# Side-chain swaps in a minibinder against an Asgard CpXC domain-containing protein

Target, a CpXC domain-containing protein from the Asgard group, possibly a single domain of it: MTQKAEIECNKCGHEFEAEVIDHVDLSEDKNLIRSIRSGEANHVTCPRCGAEMDLDRSIVINFEPQNRIVVFDKNAGQPDSRAALMASYNNVIEYNETLGEVGKEVDFRIVSDLDELRKLLNAYLELFG

Starting minibinder, 75 residues: NEEEMEEAIRKYRRVARRIRRLRREVREEIEEVEEAEGGDEEEREELEEMLSALKKALRKTRNRLLAYAILLASQ

The site combines a hydrophobic patch, including target V60, I69, Y89, L99, V102 and F108, with polar groups on target E28, E64, N67 and E105. Binder helix 2 sets L66 and I70 on the patch and pairs arginines with the glutamates, while helix 1 lies along target Y95 and T98. Target residues are labelled as such throughout, and all others are the binder's.

All structures and binding effects here are model predictions, so experiments might show something different. Each mutant is built on and compared with the reference, the best design so far.

## R62Y/A67H

Model output for R62Y/A67H: severely impaired binding to the target. In the reference, R62 forms a salt bridge with target E105, and A67 sits at the edge of contact with target H23, V60, N62 and I69. The mutant cannot be placed reliably, so lost charge and crowding by histidine are only possible explanations.

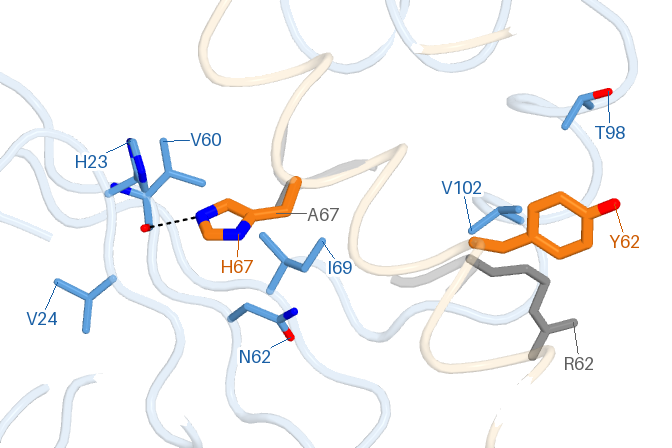
R62Y and A67H near target H23, V60, I69 and V102, with old side chains gray, new ones orange and target residues blue. Only one of the repeated predictions is pictured each time, with dashes for its possible hydrogen bonds; the text follows the consensus of the predictions, so the two can differ.

## E6N/Y12D/I70W

One would expect E6N/Y12D/I70W to bind about as tightly as the reference, which stays. N6 gives up the hydrogen bond to target Y95, and D12 leaves target T98 and V102. W70 loses target F108 but extends to target S58, V71, L85 and S88. Its wider reach may offset the loosening of helix 1.

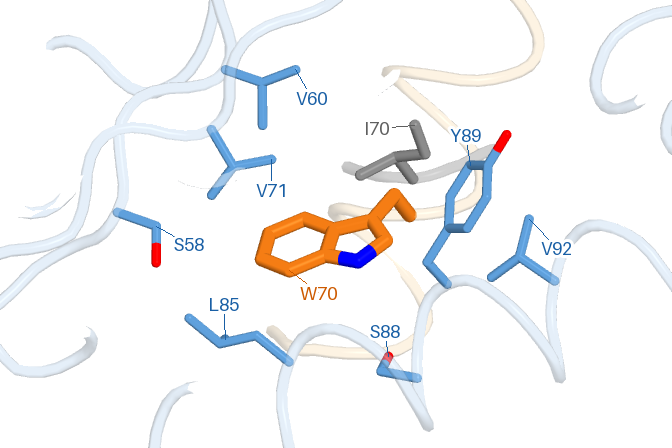
I70W among target S58, V60, V71, L85, S88 and Y89.

## I9F/I70L

The way I read the prediction, I9F/I70L is a large loss for binding. F9 trades target Y95 and L99 for target N96, and R13 loses its hydrogen bond to target T98. L70 keeps the isoleucine's partners and adds target V92. A ring that unseats helix 1 seems the likelier cause, though neither swap is tested alone.

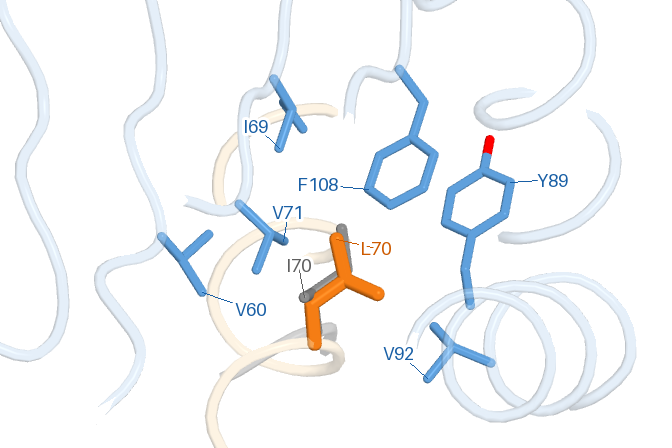
I70L beside target V60, Y89, V92 and F108.

## R13Q/R59K/L66Q

The computed outcome of R13Q/R59K/L66Q is a large loss of binding. Q13 drops the hydrogen bond to target T98, and K59, although still positive, holds neither target E64 nor the backbone of target P65. Q66 hydrogen-bonds to the backbone of target L99 but leaves target Y89 and V106. That bond probably cannot repay burying an amide among hydrophobic groups.

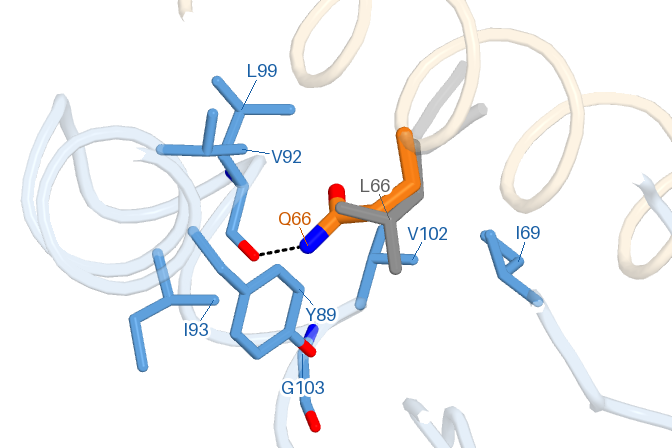
L66Q among target I69, Y89, L99 and V102.

## Y12F/L66P

Scoring Y12F/L66P suggests much poorer binding. Y12 and L66 both rest on target V102 in the reference, but the mutant has no dependable bound structure. Proline lacks the backbone NH that a helix needs, so it plausibly distorts helix 2 where it meets the patch.

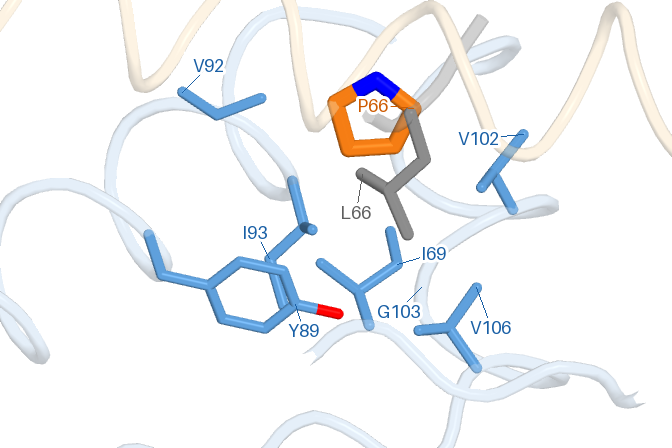
L66P with target I69, Y89, V102 and V106.

## M5L/R13Y/N63V

The M5L/R13Y/N63V mutation is predicted to leave affinity about the same, and it is not carried forward. L5 still lies against target Y95, and Y13 still hydrogen-bonds to target T98. V63 exchanges a hydrogen bond with target N67 for packing against target I69 and V106, while I9 and Y12 shed some contacts. Gains and losses appear to balance.

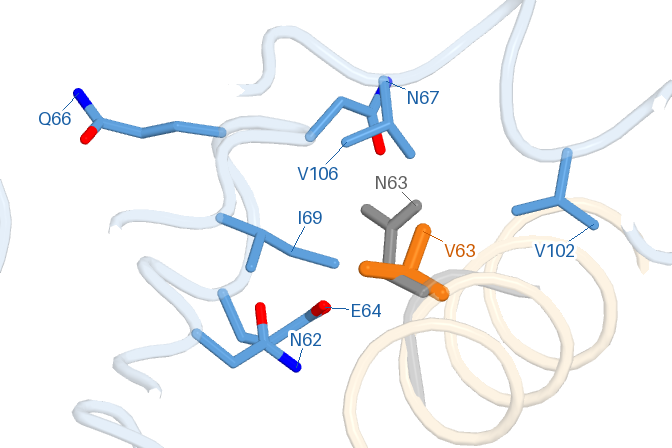
N63V near target N67, I69 and V106.

## E2Q/K60Y/L66M

Model output for E2Q/K60Y/L66M: strongly impaired binding. Position 2 only grazes target Y95 either way, and Y60 keeps target E64 while adding a hydrogen bond to target E28. M66 gains target V92 but loses target Y89. Flexible methionine may fit less snugly than leucine, but the contacts do not explain so large a drop.

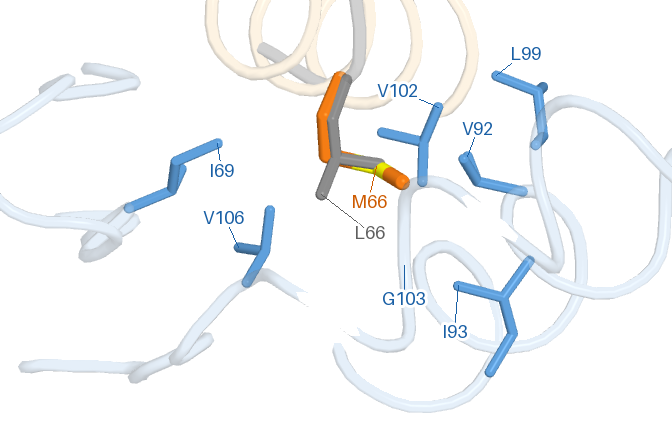
L66M among target I69, V92, V102 and V106.

## L66F/A67S/A69I

One would expect L66F/A67S/A69I to bind more tightly, and it becomes the reference. F66 retains target I69, Y89, V102 and V106 and adds target V92, I93 and G103, as though the ring fills space that leucine leaves empty. S67 hydrogen-bonds to target H23, which alanine hardly reaches. The binder's new I69 keeps target L99 and adds target V92. Each swap enlarges its contact with the target, so the credit belongs to the set.

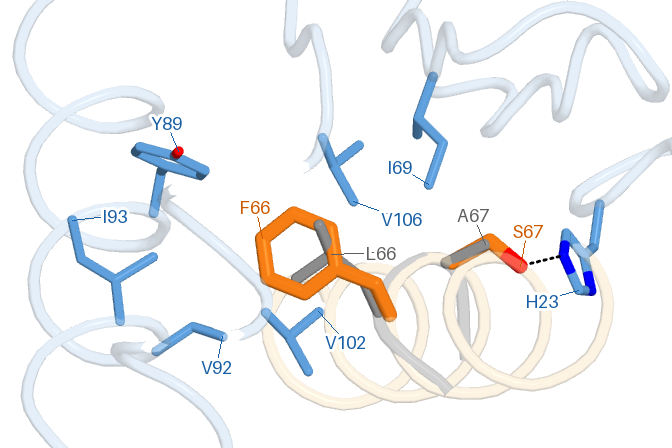
L66F and A67S with target H23, I69, Y89, V92, I93 and V102.

## R20K/S74M

As I see it, R20K/S74M is a predicted gain for binding, and both swaps join the reference. Position 20 has no lasting contact as arginine or lysine. S74 has none either, but M74 reaches target V71, L85 and S88, a surface that W70 also finds. Covering it with a long nonpolar side chain is the likely benefit, although a contribution from R20K cannot be excluded.

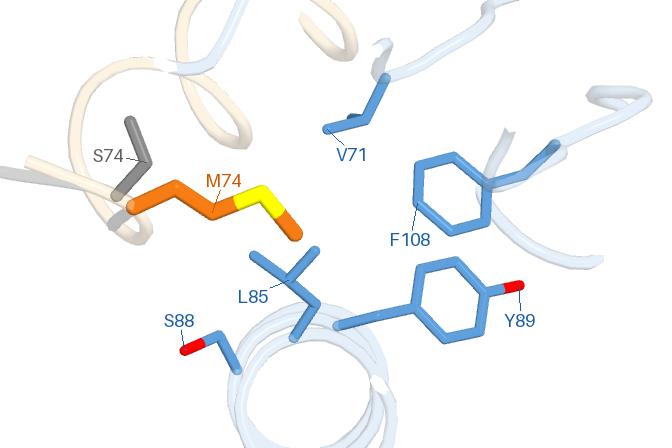
S74M beside target V71, L85 and S88.

## Y12F/E29A

The modelled outcome of Y12F/E29A is a loss of binding. F12 keeps target T98 and V102 and adds target L99, while position 29 stays off the interface. However, E2, M5 and E6 each lose an interaction with target Y95. The extra local packing may come with a shift that frees the start of helix 1.

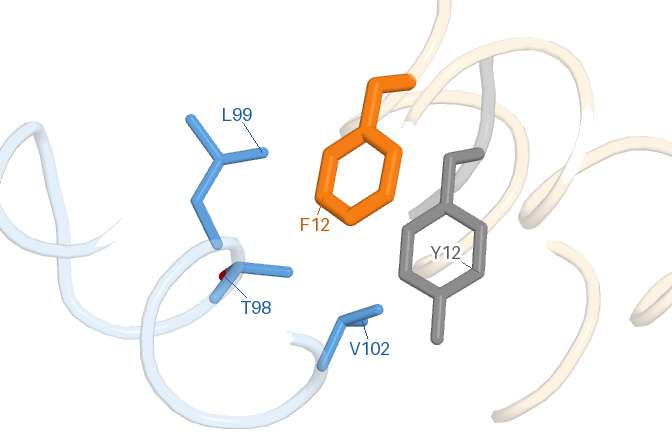
Y12F against target T98, L99 and V102.

## Y12F/E41S/R64W

Scoring Y12F/E41S/R64W suggests poorer binding. F12 again adds target L99, and the same interactions with target Y95 disappear. W64 replaces the salt bridge to target E28 with packing on target M1, H23, V24 and D25, and position 41 makes no steady contact. The added aromatic contact apparently fails to make up for what is lost.

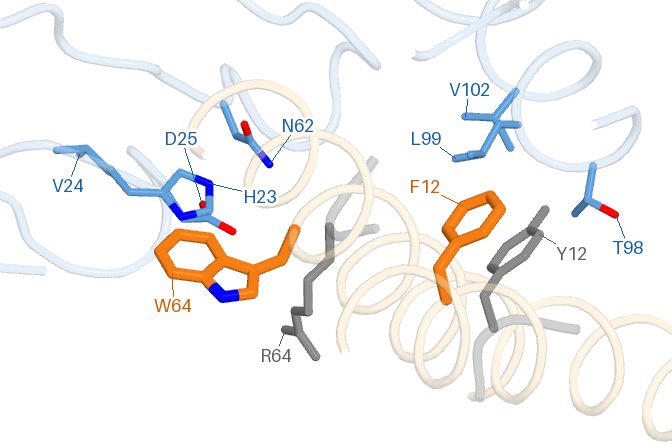
R64W and Y12F with target H23, V24, D25, T98, L99 and V102.

## E2L/R13Y/Q75G

The E2L/R13Y/Q75G mutation severely compromises predicted affinity. L2 cannot make the glutamate's hydrogen bond to target Y95, and G75 gives up a faint contact with target D22. Y13 hydrogen-bonds to target N96 and T98, yet I9 and Y12 lose some packing. Since R13Y also appears in a neutral mutant, the size of this loss has no clear source.

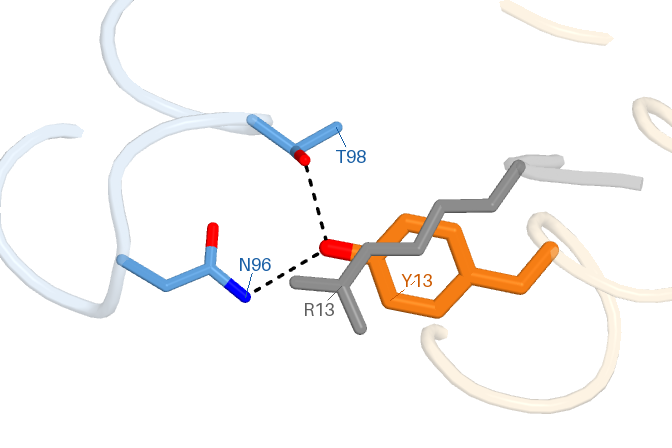
R13Y beside target N96 and T98.

## L54E/K56D

Model output for L54E/K56D: greatly impaired binding. Neither position holds the target before or after, although helix 1 loses interactions with target Y95. The effect is presumably indirect. Added negative charge may repel this glutamate-rich site, or replacing leucine may weaken the binder's own fold.

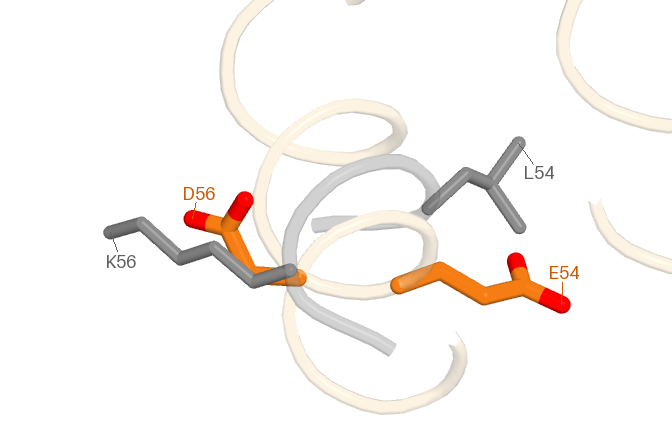
L54E and K56D, with the old binder laid onto the new pose and no target residue near enough to draw.

## R13K/R59T

One would expect R13K/R59T to bind more weakly than the reference. K13 still touches target T98 but no longer hydrogen-bonds to it. T59 loses both the salt bridge to target E64 and the bond to the backbone of target P65. Arginine's reach and multiple hydrogen-bond donors seem to suit position 59.

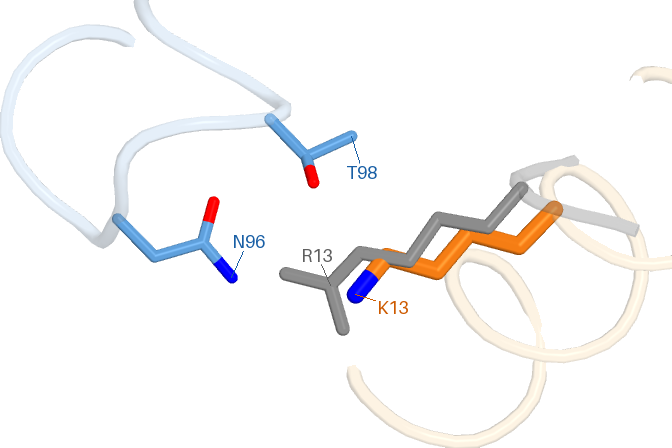
R13K near target N96 and T98.

## E41S/R64W

The way I see the prediction, E41S/R64W is a loss for binding. W64 again lies on target H23, V24 and D25 instead of pairing with target E28, so this pair is unfavorable even without Y12F. With position 41 off the interface, the missing salt bridge is the natural suspect, though serine could also weaken helix 2.

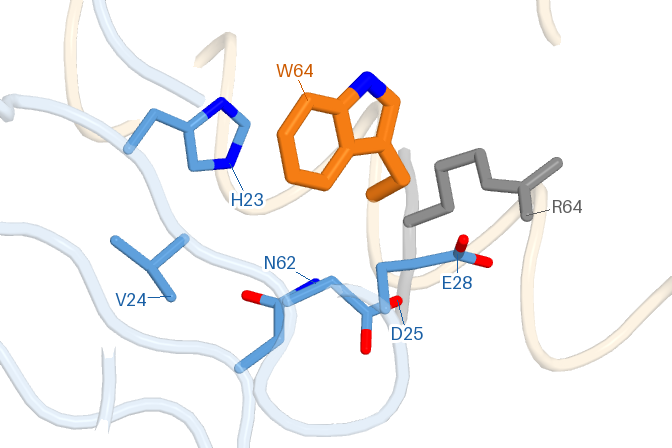
R64W with target H23, V24, D25 and E28.

## E6M/R59Y

The predicted outcome of E6M/R59Y is a loss of binding. M6 stays against target Y95 without the hydrogen bond. Y59 merely brushes target E64, N67 and E105, replacing neither the arginine's salt bridge nor its backbone bond. Both swaps remove polar links, and either could be responsible.

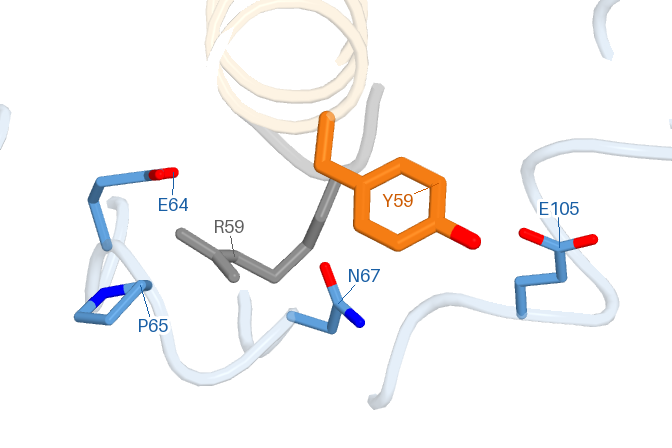
R59Y near target E64, P65, N67 and E105.

## R62L/Y68K

Scoring R62L/Y68K suggests poorer binding. R62 hydrogen-bonds to target N67, pairs with target E105 and lies across target V102 and V106, whereas L62 keeps none of this. K68 makes firmer contact with target H23, but that appears too little to replace a side chain serving both polar and nonpolar partners.

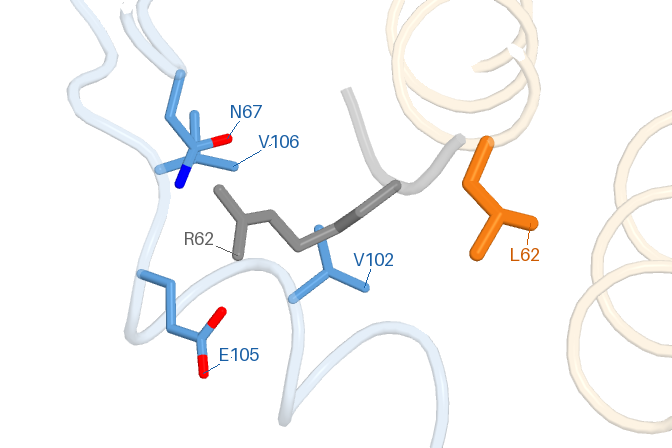
R62L with target N67, V102, E105 and V106.

## R13K/V33A/R64W

The R13K/V33A/R64W mutation compromises computed affinity. K13 scarcely reaches target T98, W64 once more abandons target E28, and position 33 stays clear of the target. K60 picks up a salt bridge to target E28, as in the other R64W mutants, but this does not seem to compensate.

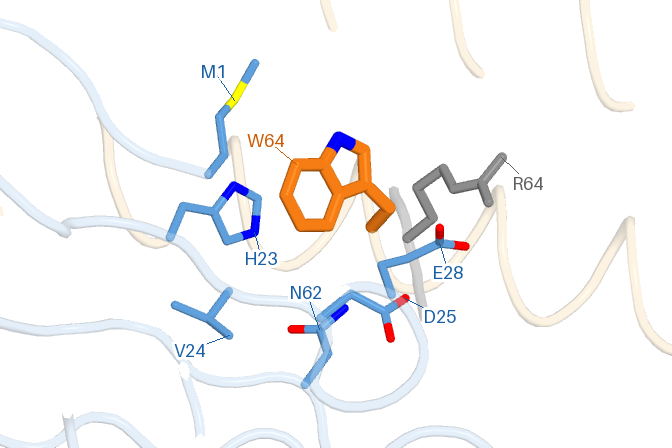
R64W among target M1, H23, V24, D25 and E28.

## R59Y/F66K

Model output for R59Y/F66K: severely impaired binding. Y59 again forfeits the arginine's polar bonds. K66 keeps target I69, V102 and V106 but leaves target Y89, V92, I93 and G103. The drop exceeds that of E6M/R59Y, consistent with an extra cost for placing a charge in the hydrophobic patch.

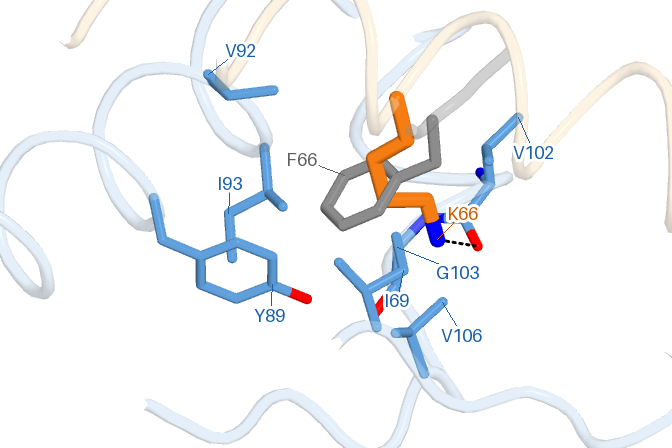
F66K among target I69, Y89, V92, I93, V102 and V106.

## The final design and what the predictions favor

The best design carries L66F/A67S/A69I and R20K/S74M, and it is predicted to bind better than the start, with a confidently modelled interface.

Final sequence: NEEEMEEAIRKYRRVARRIKRLRREVREEIEEVEEAEGGDEEEREELEEMLSALKKALRKTRNRLFSYIILLAMQ

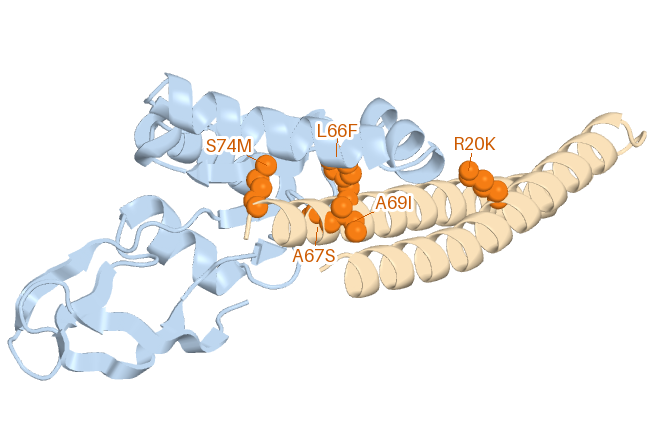
The whole final complex, with the target pale blue, the binder pale orange and side chains that differ from the start as orange spheres.

The predictions favor a well-filled hydrophobic face on helix 2. Phenylalanine at 66 sits at its center, isoleucines at 69 and 70 flank it, and methionine at 74 extends it toward target V71 and L85. A small hydrogen-bonding serine at 67 suits target H23. These swaps arrive in groups, so their individual shares remain inferences.

Around that face, the predictions favor arginines at 59, 62 and 64, paired with target E64, E105 and E28 respectively. On helix 1 they favor keeping E2, M5 and E6 around target Y95, I9 and Y12 packed along the same target helix, and a hydrogen bond from position 13 to target T98.

They disfavor designs with glutamine, lysine, proline or methionine at 66, replacements of those three arginines, or acidic residues at 54 and 56 together. New contacts alone are a poor guide, since several mutants gain packing in one place, loosen helix 1 or break a salt bridge, and are predicted to bind more weakly.